Target, a YbbR-like protein from Desulfobacterales (possibly a single domain of it): MLQGNLQKFADIRPKRIILRGSPGQTIKAQVEITPRIKYPFKIISAMATQRKYIKFSIADAKKSNSGSYVLTVENLKKEIGRYNDVIYLKTDSKLRPAIPIYVIGNILSIPSNREK

Starting binder, a 126-residue nanobody: QVQLVESGGGLVQAGGSLRLSCAASGRTDNIRAMGWFRQAQGKEREFVATIRLSSGRTYYTNSVKGRFTISRDDATNTVYLQMNSLKPEDTAIYYCAALEGELVVPVVRPNYYDYWGQGTQVTVSS

Modelled complex:
């Protein structure tokens, strides 16, 4: 299944998770997932493919007719570098059993000599 | 790959007890829930009991509350179903199931689960 077809089944905002910052900083981002009314589904569980540089949590957004979910992702990388990961959301939908949420990490140093 | 192996089924008279065991092996580090489902002849597979492995929280279908207890050996990936005060309507094939990933909802439906055992027959005679 392709990224473009995903909008048919769910509103995902933002479309990907970008974790940008410096080593030692707490770097978090959130995405909200809302099933389209035409294609209702529940998110059952979530699992990251690489699991090395991120931790995450997901919960339904309480008490809205939208049935939204909030996915919060935090960077665990301690060194400068870039990484990618995918968090697969398992659903109870036969039409869309899995929803990929792409994660991009970009951990950069602050130039220390230029601050003086 | 996760493999689930059930044991402990058999024939018992009404009012009796059985203890089912389910041993999980393979790549079990992402398993977060395990549970028991049952299927009587001619019926759909139905939820019996589930346990969340991190918290130990349990859920039971109403017809077995007070009679069945799901538990886990914290040292192993083995879950148990202690079945007391058995009734003829408890007759079914009992299946162990396991679910991977961080859980969002109560996991009481068969289609939520990733891995299944082969089943063990429980027959309760009147």
């Amino acid at each position: 299944m392709l990224q473009g077809n995903l909008q048919k089944f769910a509103d995902i905002r933002p479309k990907r998770i970008i974790l940008r910052g410096s080593p030692g900083q707490t770097i978090k981002a959130q995405v909200e997932i809302t099933p389209r009314i035409k294609y209702p589904f529940k998110i059952i569980s979530a699992m990251a493919t690489q699991r090395k540089y991120i931790k995450f949590s997901i919960a339904d957004a309480k008490k809205s007719n939208s049935g939204s979910y909030v996915l919060t992702v935090e960077n665990l990388k301690k060194e400068i570098g870039r990484y990618n990961d995918v968090i697969y959301l398992k659903t109870d939908s036969k039409l869309r059993p899995a929803i990929p949420i792409y994660v991009i990490g970009n951990i950069l140093s602050i130039p220390s000599n230029r601050e003086k | 790959q996760v493999q689930l192996v059930e044991s402990g089924g058999g024939l018992v008279q009404a009012g009796g007890s059985l203890r089912l065991s389910c041993a999980a092996s393979g790549r079990t580090d992402n398993i977060r829930a395990m549970g028991w489902f049952r299927q009587a002849q001619g019926k759909e597979r139905e939820f019996v009991a589930t346990i969340r492995l991190s918290s130990g929280r349990t859920y039971y279908t109403n017809s077995v509350k007070g009679r069945f207890t799901i538990s886990r050996d914290d040292a192993t990936n083995t879950v148990y179903l202690q079945m007391n005060s058995l009734k003829p309507e408890d007759t079914a094939i009992y299946y162990c199931a396991a679910l991977e990933g961080e859980l969002v909802v109560p996991v009481v439906r068969p289609n939520y689960y990733d891995y299944w055992g082969q089943g063990t027959q429980v027959t309760v005679s009147s």

The site comprised the target's strand residues I44 to M47, F56 to D60, Y69 and K90, with K42, I43, R51 and D92 in loops. The binder approached mainly through CDR3, whose E102 and V104 paired their backbones with the target's A46 and I44. Numbering runs sequentially along each chain, without an antibody scheme. All structures and binding effects here are model predictions, and experiments might show otherwise.

## Round 1: R52N

The binder's R52, in CDR2, had no steady contact with the target. With R52N, the design was far more likely to bind, by the model, and became the running best. N52 made no steady contact either, so the contacts did not explain the gain.

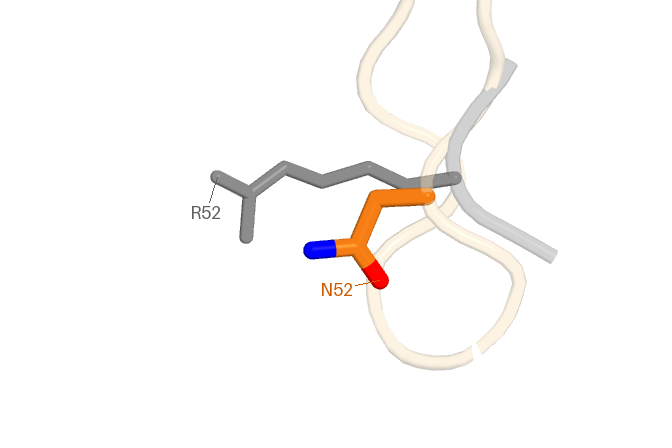
R52N, with no target residue near enough to draw; close-ups show old side chains in gray, new ones in orange and target residues in blue. Dashes in these pictures mark polar contacts in a single prediction; the text counts only contacts that most of the models share.

## Round 2: L99F + Y113G

In CDR3, L99 packed against the target's K90, and Y113 grazed it. The pair of swaps was predicted to be harmful and was dropped. Neither new residue held a target contact, and the binder's E100 lost its backbone hydrogen bond to the target's S45. Either swap could have disturbed the base of the loop.

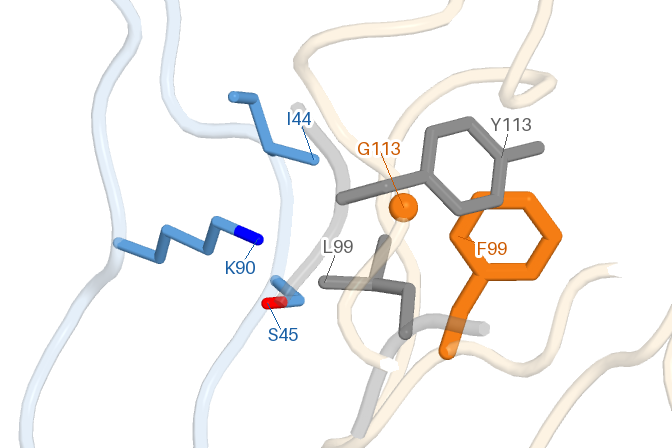
L99F + Y113G with the target's I44, S45 and K90.

## Round 3: L103P

L103, between the two backbone-paired residues of CDR3, only brushed the target's I44 and S45. The model judged the proline variant more likely to bind, and it became the running best. P103 touched the same residues just as lightly, while the binder's L99 gained packing against S45. Proline restricts the backbone and may have steadied the loop's bound shape.

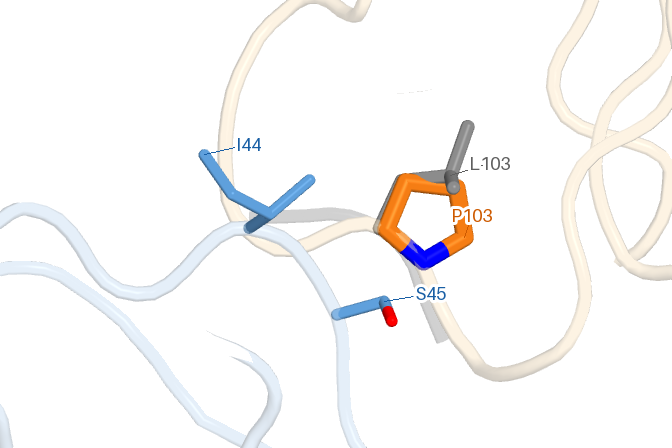
L103P beside the target's I44 and S45.

## Round 4: V104T

The binder's V104 nestled among the target's I43, I44, S45, I58 and Y69. Threonine was predicted to be very harmful, and valine stayed. T104 added hydrogen bonds to the backbone of I43 and I44, but its packing against I44 and S45 disappeared, as did that of the binder's V105 against I44. Although the two side chains are similar in shape, a hydroxyl probably suited this largely nonpolar pocket poorly.

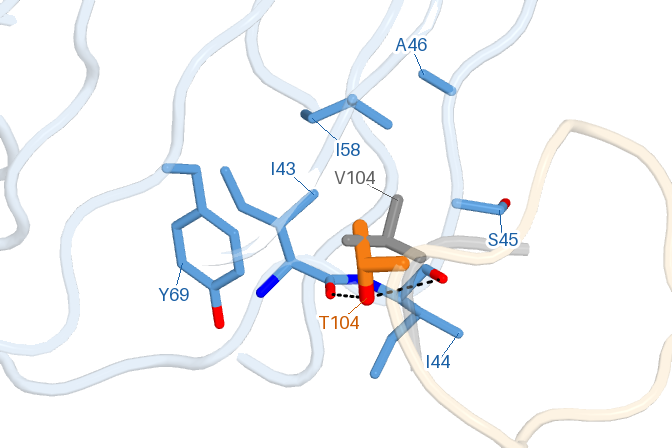
V104T among the target's I43, I44, S45, A46, I58 and Y69.

## Round 5: N30D

N30, in CDR1, lay against the target's M47 and hydrogen-bonded to R51. The swap was predicted to be harmless but no help, so the running best stood. D30 kept the M47 contact and formed a salt bridge with R51. The greater cost of stripping water from a charged group may have offset that attraction.

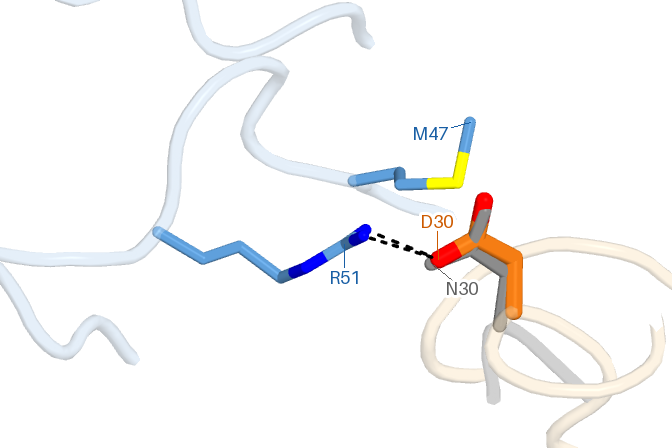
N30D with the target's M47 and R51.

## Round 6: V108I

V108, further along CDR3, made no lasting target contact. Isoleucine left the design about as likely to bind, by the model, and was not adopted. I108 also stayed off the target, which presumably left its extra carbon little to do.

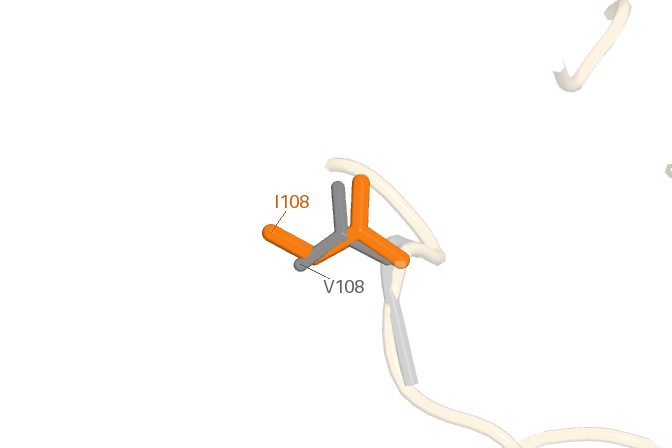
V108I, with no target residue close enough to appear.

## Round 7: E102Y + V104M

The binder's E102 paired with the target's A46 and leaned on F56, while V104 occupied the pocket by I58 and Y69. Together the swaps made binding far less likely, by the model, and were discarded. Y102 preserved both contacts. M104 retained the backbone bond to I44 and packing against I43 and I58, among others, but lost S45 and Y69. A poor fit for the longer methionine was plausible, though neither swap was isolated.

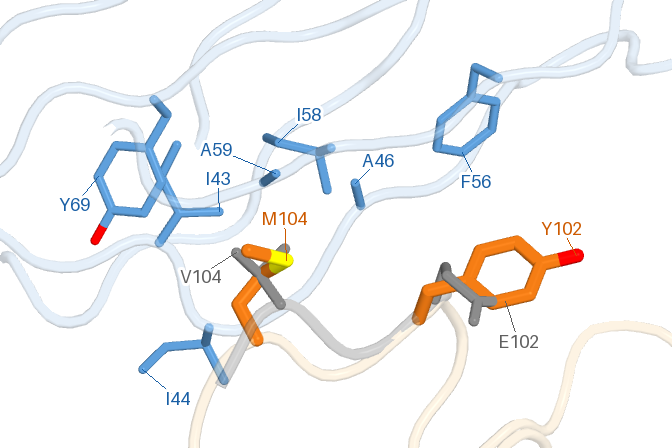
E102Y + V104M with target residues including I44, A46, F56, I58 and Y69.

## Round 8: E102G + P103N

This round replaced E102, the partner of the target's A46 and F56, and P103, which skimmed I44 and S45. The predicted harm was large, and neither swap was kept. The model could no longer place the binder reliably. Both swaps allowed more backbone freedom, which may have loosened the segment that paired with the target strand.

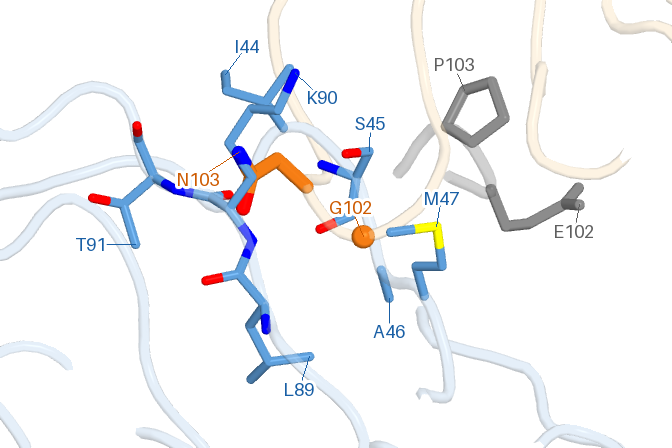
E102G + P103N overlaid on the earlier pose, with target residues including I44 to M47 and K90.

## Round 9: E102M

Here E102, with its contacts to the target's A46 and F56, was changed alone. Methionine proved harmful in the prediction, so glutamate remained. M102 kept the backbone bond to A46 but no longer rested on F56. That lost packing may have accounted for the decline, despite the more hydrophobic side chain.

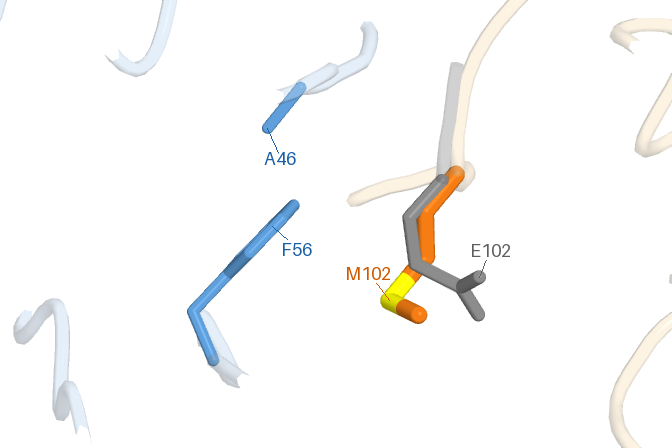
E102M with the target's A46 and F56.

## Round 10: G101D

The binder's G101 passed lightly over the target's S45, A46 and M47. With aspartate there, the design was much less likely to bind, by the model, and was set aside. No dependable pose emerged. The position may have lacked room for a side chain, or needed backbone angles that glycine adopts most easily.

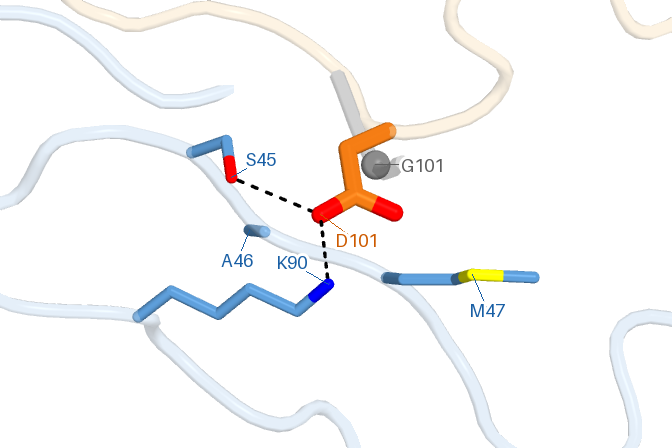
G101D near the target's S45, A46, M47 and K90.

## Round 11: P103L + V105P

On either side of the binder's V104, P103 brushed the target's I44 and S45, and V105 packed against I44. This combination was predicted to be strongly harmful and went no further. The binder's placement became uncertain. Restoring leucine undid an earlier gain, but its effect could not be separated from that of the new proline.

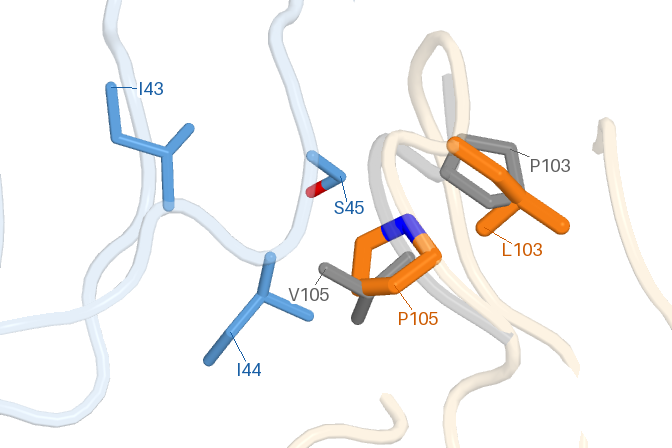
P103L + V105P beside the target's I43, I44 and S45.

## Round 12: Y112I

Y112, late in CDR3, rested on the target's I44. By the model, the isoleucine variant was less likely to bind, and tyrosine was retained. I112 still reached I44, and new hydrogen bonds joined the binder's V105 backbone to I44 and its D29 backbone to the target's R51. However, the binder's R32 also came close to R51. Repulsion between these arginines, or loss of the broad aromatic ring, may have outweighed the new bonds.

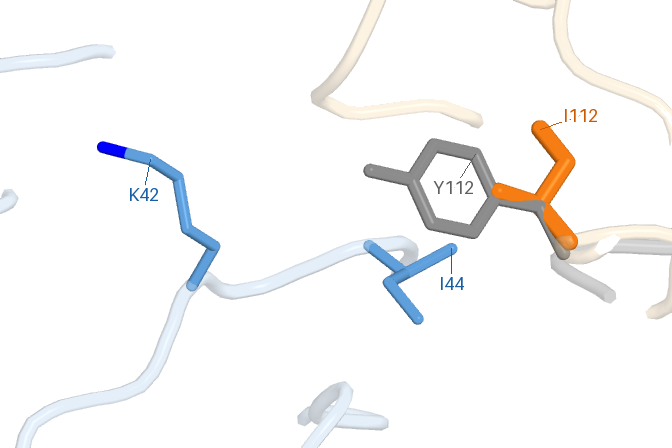
Y112I with the target's K42 and I44.

## Round 13: G101L + V107I

Both CDR3 residues made only glancing contacts, G101 with the target's S45 to M47 and V107 with I44. The model predicted severe harm, leaving the running best unchanged. It found no convincing pose. The result echoed G101D and suggested that position 101 could not take a side chain, although V107I may have contributed.

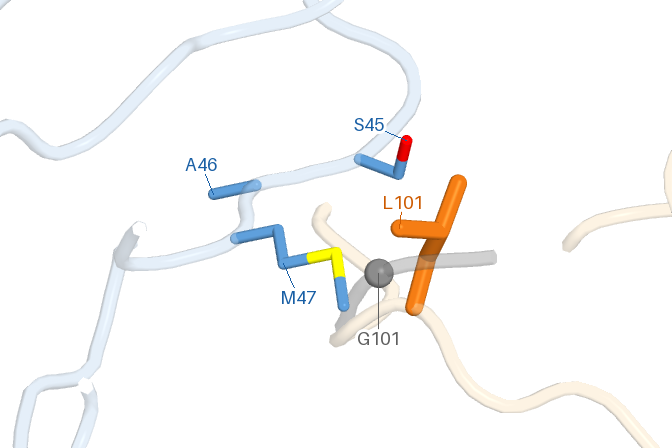
G101L near the target's S45, A46 and M47.

## Round 14: V105P + Y113F

The binder's V105 lay against the target's I44, while Y113 by then had no steady contact. The two swaps were predicted to be helpful and gave a new running best. P105 and V104 both now packed against the target's A59, while L99 and V104 gave up packing against S45. F113 remained off the target. With P103 present, unlike in round 11, a second proline may have settled the loop toward A59, but the credit belonged to the pair of swaps.

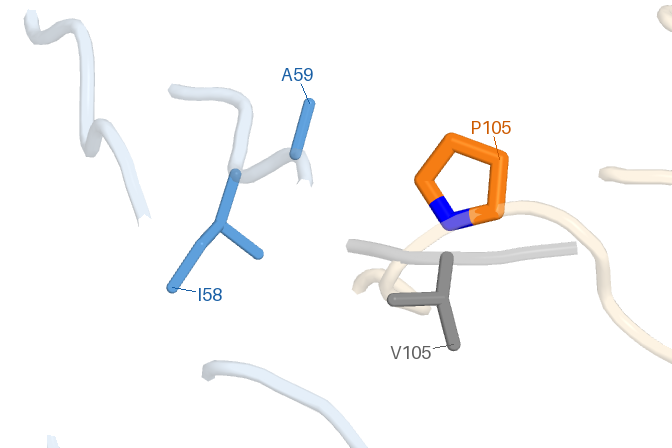
V105P with the target's I58 and A59, the old binder overlaid on the new pose.

## Round 15: P103T

The binder's P103 now lightly touched the target's I44, S45 and I58. Binding was far less likely with threonine, by the model, so proline stayed. The variant had no reliable pose. Such a large effect from so light a contact suggested that P103 mattered mainly for loop shape.

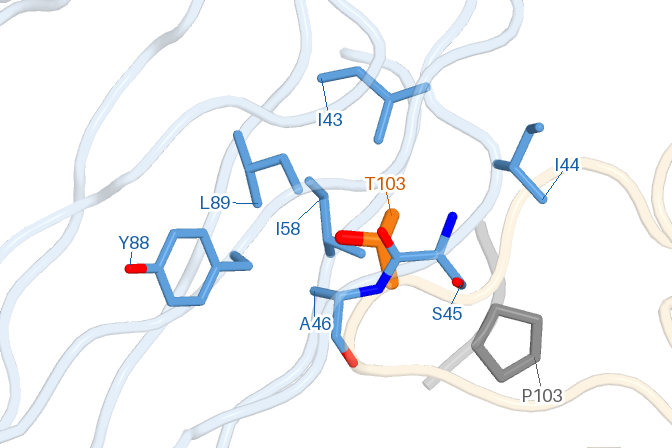
P103T overlaid on the earlier pose, with target residues including I43 to A46 and I58.

## Round 16: G101Q + E102Y

G101 still skimmed the target's S45 to M47, and E102 held A46 and F56. Changing both was predicted to be very harmful, and neither swap was carried forward. The model could not settle on a pose. Since Y102 had kept its contacts in round 7, losing glycine was the likelier cause, though this was not isolated.

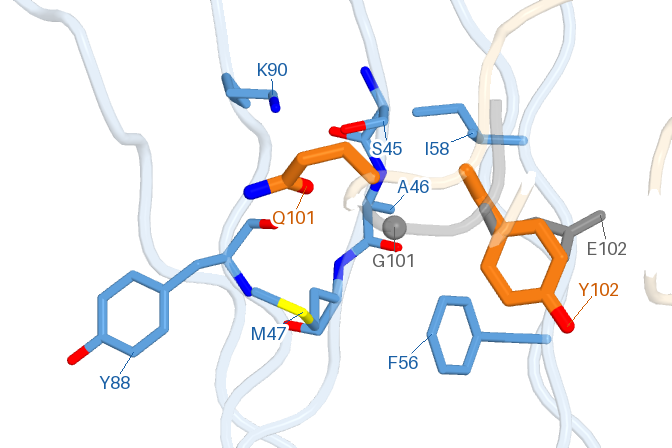
G101Q + E102Y overlaid on the earlier pose, with target residues including S45 to M47 and F56.

## Round 17: V104W

The binder's V104 sat against the target's I43, I44, I58, A59 and Y69. Tryptophan made the design far less likely to bind, by the model, and was rejected. No trustworthy pose remained, probably because the large ring could not fit a pocket suited to valine.

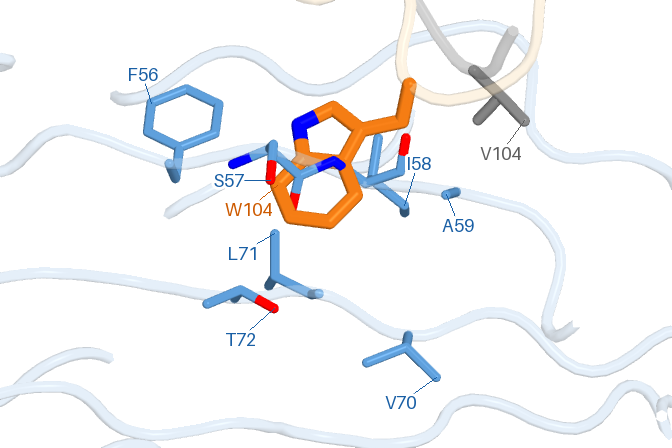
V104W overlaid on the earlier pose, with target residues including F56 to A59.

## What the target favored

The overall best design carried R52N + L103P + V105P + Y113F. It had a confidently predicted interface and was far more likely to bind than the start, by the model.

Final sequence: QVQLVESGGGLVQAGGSLRLSCAASGRTDNIRAMGWFRQAQGKEREFVATINLSSGRTYYTNSVKGRFTISRDDATNTVYLQMNSLKPEDTAIYYCAALEGEPVPPVVRPNYFDYWGQGTQVTVSS

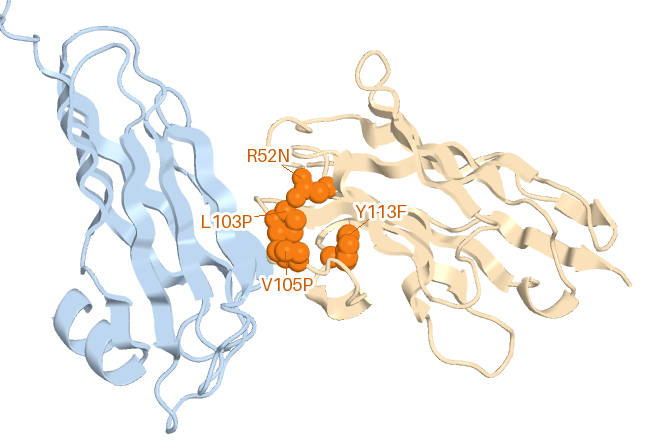
The final complex, with the target in pale blue, the binder in pale orange and the changed side chains as orange spheres.

The predictions favored a CDR3 that followed the target's I44 to A46 strand, with backbone hydrogen bonds from binder positions 100, 102 and 104. They preferred glycine at 101, glutamate against the target's F56 at 102, proline at 103, and small, nonpolar valine at 104 in the pocket of I43, I44, I58, A59 and Y69. Proline at 105 reached A59 and was favored in the company of P103 and F113.

Around this core, the binder's Y112 packed against the target's I44 and D92 and hydrogen-bonded to D92, while D114 formed a salt bridge with K90, though it was never varied. Either asparagine or aspartate at binder position 30 suited the target's M47 and R51. Away from the contacts, asparagine was strongly preferred to arginine at 52.

The predictions argued against a side chain at 101, a polar or bulkier residue at 104, and giving up P103 or Y112. Added hydrogen bonds or a new salt bridge did not by themselves improve predicted binding.